A nanobody against hydroxymethylbilane synthase

Let's begin with an arginine. It sits on a loop of our target, the plant enzyme hydroxymethylbilane synthase, between a helix and a stretch of beta sheet. Our binder is a nanobody of 122 residues, and we number each chain sequentially, without an antibody scheme. Every structure here is computed, and every verdict on binding comes from assessing those models rather than from measurement.

The target: MNYGKLPSFINHEETRLAIACERAFLEKLNGSCRTPIAGYACKDKDGNCMFKGLVASPDGTRVLETSRKGSYDFEDMVSMGRDAGEKLLSRAGPGFFDS

The starting binder: QVQLVESGGGVVQAGGSLRLSCAASGSSFIIRAMAWYRQAPGNVRRLVAAINVVNGKTNYEDSVRGRFTISRDNAENTVSLQMNSLKPEDTAIYYCNVIYYTLYGRPLAQSWGQGTQVTVSS

That arginine is the target's R34, and it forms a salt bridge with D62 of the binder's framework. The framework also meets the target loop from P58 to G60. CDR2 lies along the helix bearing target R23, L26 and N30, while CDR3 covers the strands around target A38, Y40 and L54. Each candidate is made from the best design so far, which we call the reference, and is compared with it.

Candidate 1. We start in CDR3 with R106G, at an arginine that has no lasting contact with the target. Set against the reference, this variant is predicted to be a far weaker binder, and the model cannot place it reliably. The contacts don't explain why; perhaps glycine loosens a loop that needs to hold its shape.

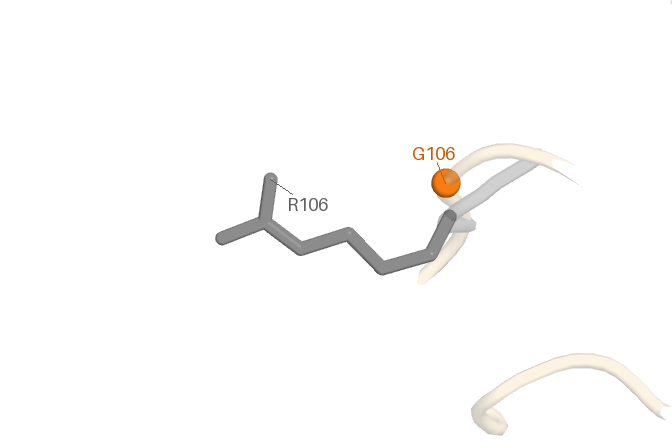
The R106G site has no target residue near enough to draw; in these close-ups the old side chain is gray, the new one orange and target residues blue. In every panel, a dashed line is a polar contact in that particular model; the text counts only contacts that most of the models share.

Candidate 2. Next come S28N in CDR1 and V54G in CDR2. S28 stays clear of the target, whereas V54 rests against target R23 and L26 and hydrogen-bonds to R23 through its backbone. Predicted binding is worse than the reference's. N28 still touches nothing steadily, and G54 only grazes R23. Losing the valine's grip on the helix is the likely cost, though the edits are not separated.

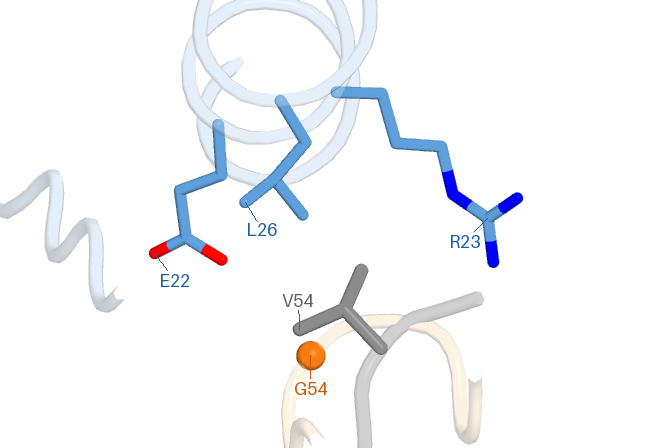
V54G, with target E22, R23 and L26.

Candidate 3. This combines V54K, at the same helix-facing valine, with G105I and R106G, at CDR3 positions that lie off the target. The binder is expected to be far less able to bind, and no trustworthy complex emerges. R106G does as much alone, so we learn little about the other edits.

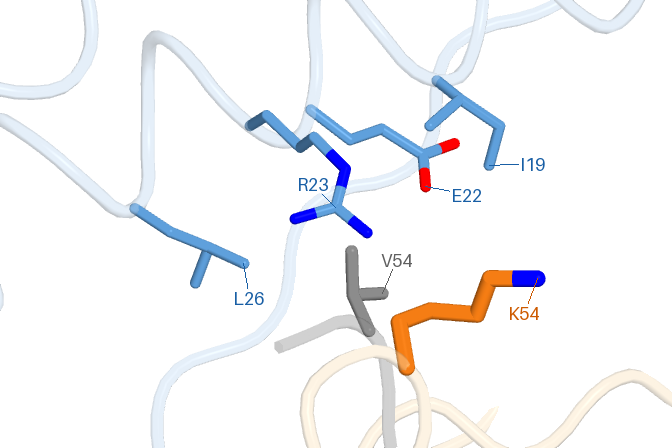
V54K laid onto the earlier design's pose, with target I19, E22, R23 and L26.

Candidate 4. Here we have I30Q and A33M in CDR1, and N55Y in CDR2. I30 leans on target K5, A33 brushes P36 and I37, and N55 brushes R23, L26 and N30. The variant is modelled as a far weaker binder, with its placement uncertain. Larger side chains at 33 or 55 may crowd the interface, but we cannot single out an edit.

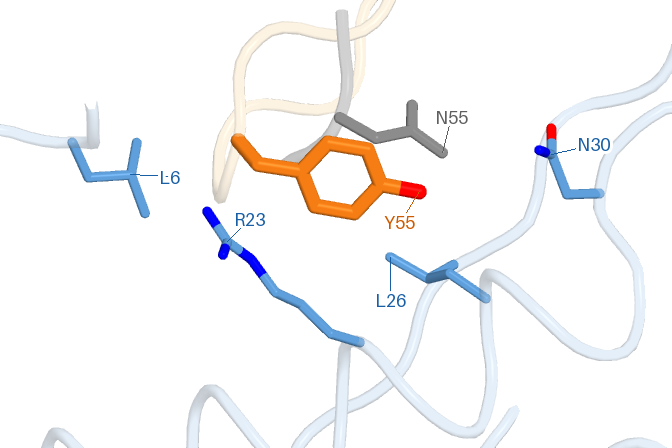
N55Y, with target L6, R23, L26 and N30.

Candidate 5. Both G105Q and Q110R fall in CDR3. G105 has no regular partner, and Q110 lightly touches target G60 and V63. Computed binding is worse than that of the reference. The model settles on no clear arrangement, leaving us without contacts to explain the decline or assign it to either edit.

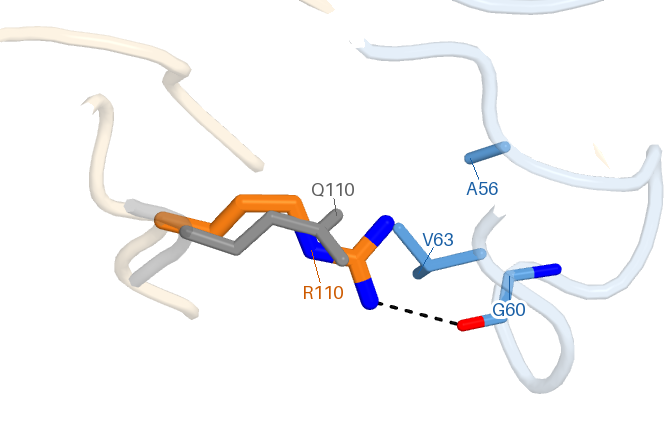
Q110R, with target A56, G60 and V63.

Candidate 6. N52R changes a CDR2 asparagine that lies against target L26 and hydrogen-bonds to the backbone of I37. The edit is predicted to leave the binder less able to bind, and the docking becomes unreliable. A short polar side chain plausibly suits this spot between helix and strand, where arginine would be too long to make the same bond.

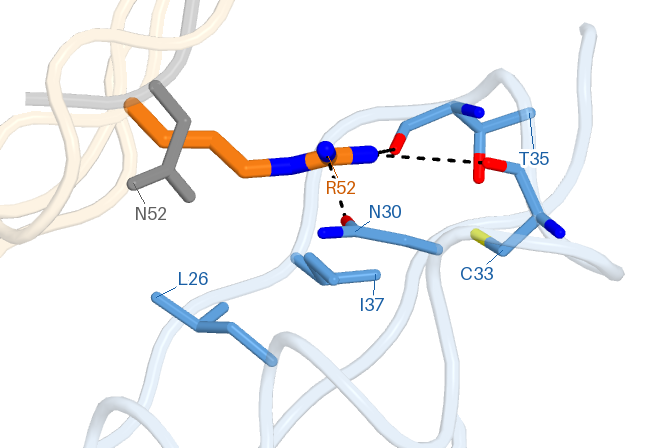
N52R, with target L26, N30, C33, T35 and I37.

Candidate 7. N55F replaces the asparagine that skims target R23, L26 and N30. We get a far weaker predicted binder, with no dependable position on the target. Both candidates with an aromatic ring at 55 fare this way, suggesting that the helix offers too little room for one.

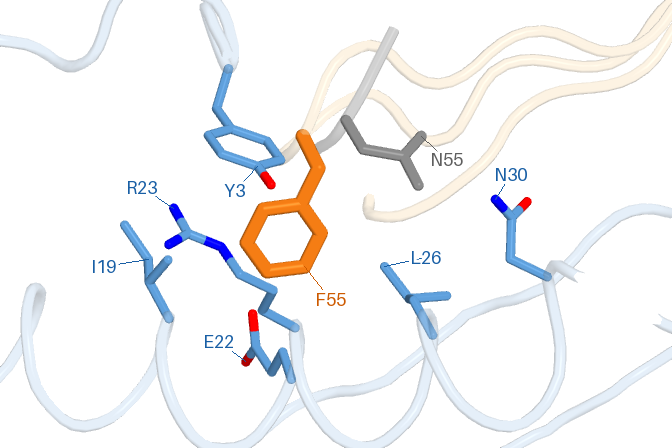
N55F, with target Y3, I19, E22, R23, L26 and N30.

Candidate 8. G26S alters a CDR1 glycine with no sustained target contact. Modelled binding is worse than the reference's. The serine makes no such contact either, so the interface offers no explanation, although glycine may permit a backbone shape that this loop prefers.

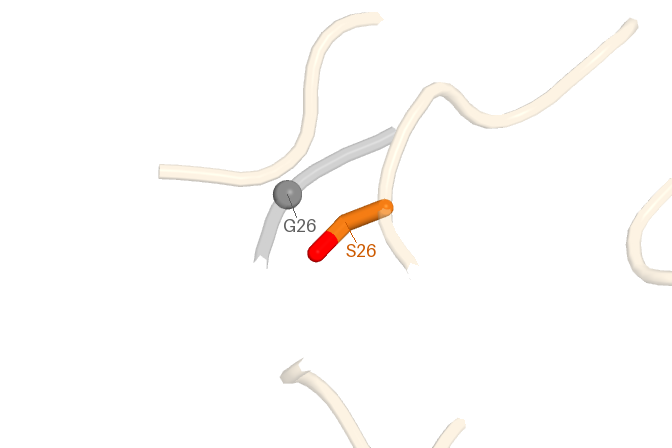
The G26S site, with no target residue near enough to draw.

Candidate 9. Also in CDR1, R32Y changes the arginine that forms a salt bridge with target E22. The binder is expected to be far less able to bind, and the model cannot seat it convincingly. Tyrosine gives up the positive charge and swaps a flexible chain for a rigid ring; either could matter.

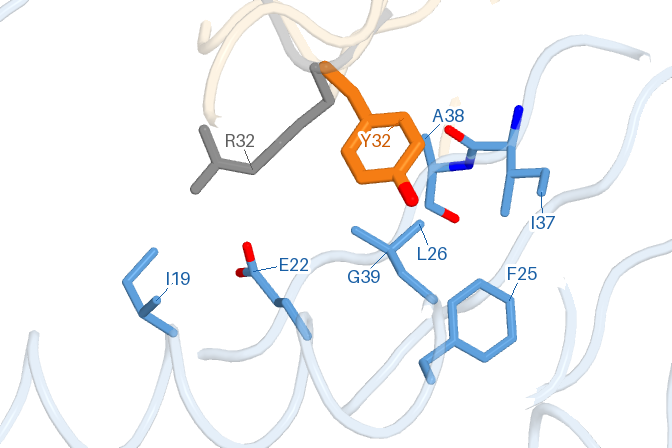
R32Y laid onto the earlier design's pose, with target I19, E22, F25, L26, I37, A38 and G39.

Candidate 10. Now we pair N55D, at the asparagine beside the helix, with T102D, at a CDR3 threonine that grazes target Y40. This variant is a stronger predicted binder and becomes the reference, carrying both edits forward. D55 sits against target L26 and hydrogen-bonds to N30, while D102 has no stable contact. Elsewhere, binder I30 and R32 settle against Y40, and V54 loses its packing with R23. Aspartate keeps asparagine's size and accepts hydrogen bonds well, which may suit the helix, but the credit belongs to the pair.

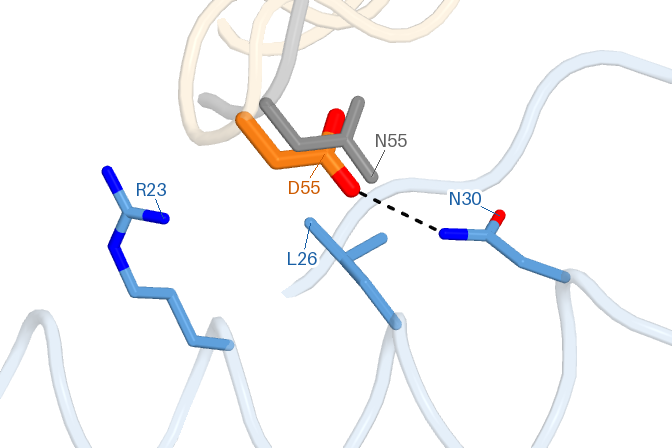
N55D, with target R23, L26 and N30.

Candidate 11. The edits are K57R in CDR2, with I99F and Q110M in CDR3. K57 rests on target N30, I99 nestles against P36, A38 and L54, and Q110 brushes G60 and V63. Predicted binding is far worse than the reference's. R57 keeps N30, and M110 leans on V63. F99 meets P36, I37, A38 and A56 but no longer L54, and binder D55 slips off L26. The ring may wedge the surfaces out of register, though no edit is isolated.

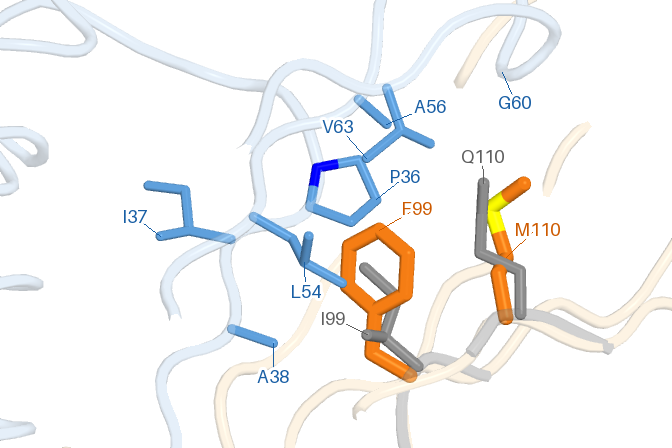
I99F and Q110M, with target P36, I37, A38, L54, A56, G60 and V63.

Candidate 12. L103Y changes a CDR3 leucine that starts out near target L6 and P7 but has no steady partner in the present reference. The binder is expected to be about as able to bind as before, and the edit is not kept. The tyrosine finds no partner either, which would account for the lack of effect.

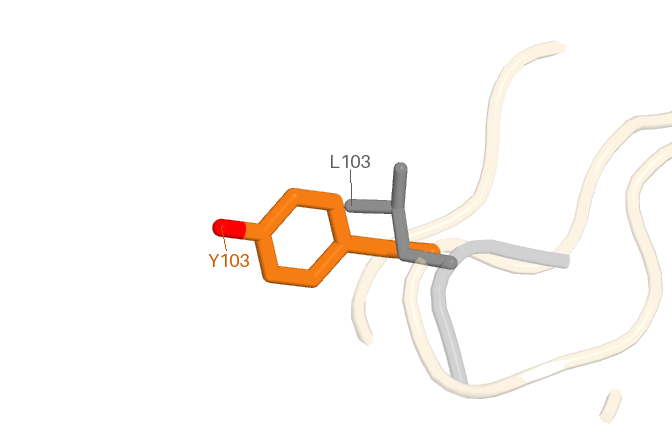
The L103Y site, with no target residue near enough to draw.

Candidate 13. L108A shortens the CDR3 leucine lying across target A38, K52, G53 and L54. The variant is computed to be a far weaker binder, without a well-defined complex. Small residues such as alanine and glycine probably leave a hollow on the sheet that leucine can fill and a lone methyl group cannot.

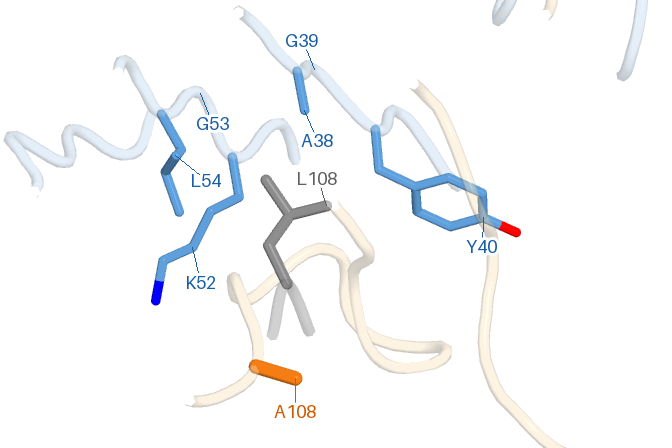
L108A laid onto the earlier design's pose, with target A38, G39, Y40, K52, G53 and L54.

Candidate 14. Y104P replaces a CDR3 tyrosine with no persistent target contact. Predicted binding is far better, and this becomes the reference. The proline also stays off the target, but binder Y101 now reaches target M50. Proline restricts the backbone, so it may hold CDR3 in a shape that fits the sheet.

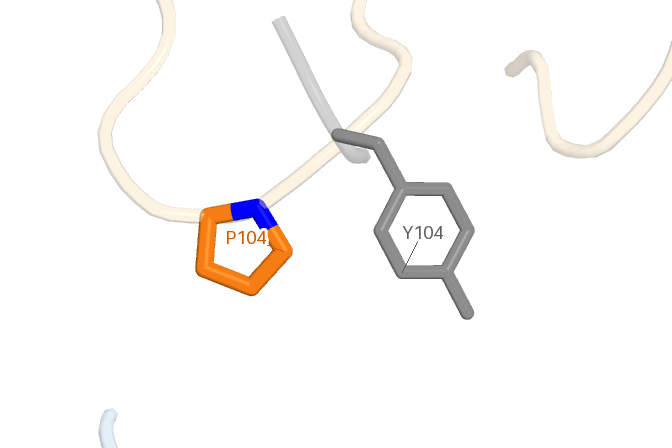
The Y104P site, with the old binder laid onto the new pose and no target residue near enough to draw.

Candidate 15. We stay in CDR3 for L103Y, G105R and P107A. Neither L103 nor G105 engages the target, and P107 just reaches E65. The binder is expected to be better able to bind, and all these edits pass into the new reference. Y103 now lies against target Y40 and hydrogen-bonds to it, while R105 and A107 make no lasting contact. L103Y made no real difference in candidate 12, so P104 or the accompanying edits may be what brings the ring into reach.

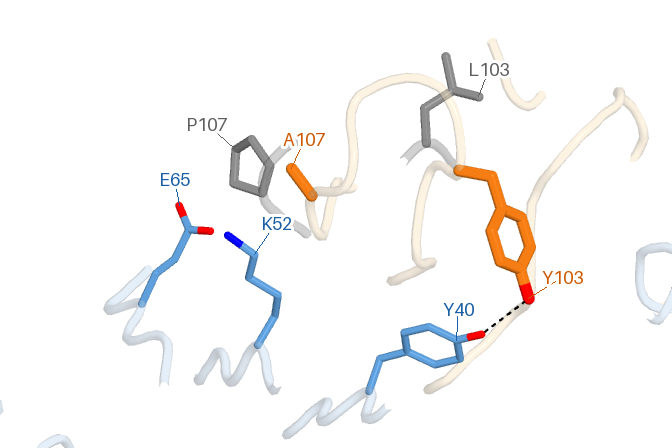
L103Y and P107A, with target Y40, K52 and E65.

Candidate 16. This joins R32V with Y103L. Binder R32 now lies against target A38 and Y40, and Y103 has its packing and hydrogen bond with Y40. The variant is a far weaker predicted binder, and its position on the target is unresolved. Both edits remove partners of Y40. Earlier references dock with leucine at 103, and R32Y is damaging alone, so suspicion falls on R32V, without proof.

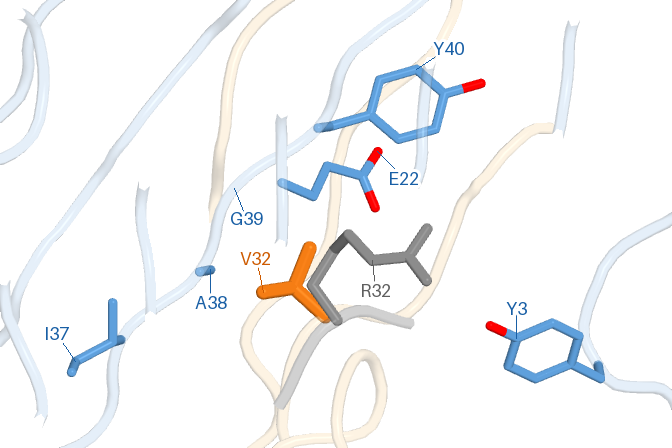
R32V laid onto the earlier design's pose, with target Y3, E22, I37, A38, G39 and Y40.

The best design overall is candidate 15, carrying N55D, T102D, L103Y, Y104P, G105R and P107A. It is predicted to bind far better than the starting design, and the model is confident of its interface.

Its sequence: QVQLVESGGGVVQAGGSLRLSCAASGSSFIIRAMAWYRQAPGNVRRLVAAINVVDGKTNYEDSVRGRFTISRDNAENTVSLQMNSLKPEDTAIYYCNVIYYDYPRRALAQSWGQGTQVTVSS

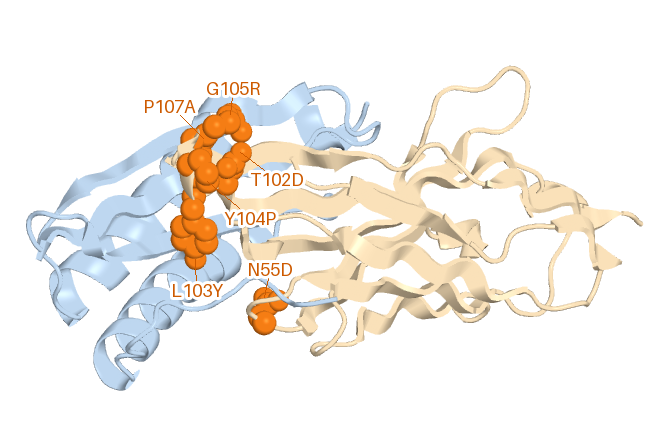
The final complex, with the target pale blue, the binder pale orange and the side chains that differ from the start as orange spheres.

So what does this target want? On its sheet, the predictions favor branched hydrophobic side chains, the binder's L108 and probably I99, over target A38 and L54. They favor surrounding target Y40 with binder I30, the long chain of R32, and tyrosines at 101 and 103. Along the helix, they favor compact residues: N52 bonding to the backbone of target I37, V54 against L26, and D55 bonding to N30. The framework contacts persist, though no edit tests them, with binder D62 at target R34, and Y37, R45, L47 and W112 along the loop from P58 to G60.

The predictions argue against aromatic rings at binder position 55, arginine at 52, shrinking L108 or replacing R32. They also favor attention to residues that stay off the target: keep G26, avoid glycine at 106, and place proline at 104, where it probably helps shape CDR3.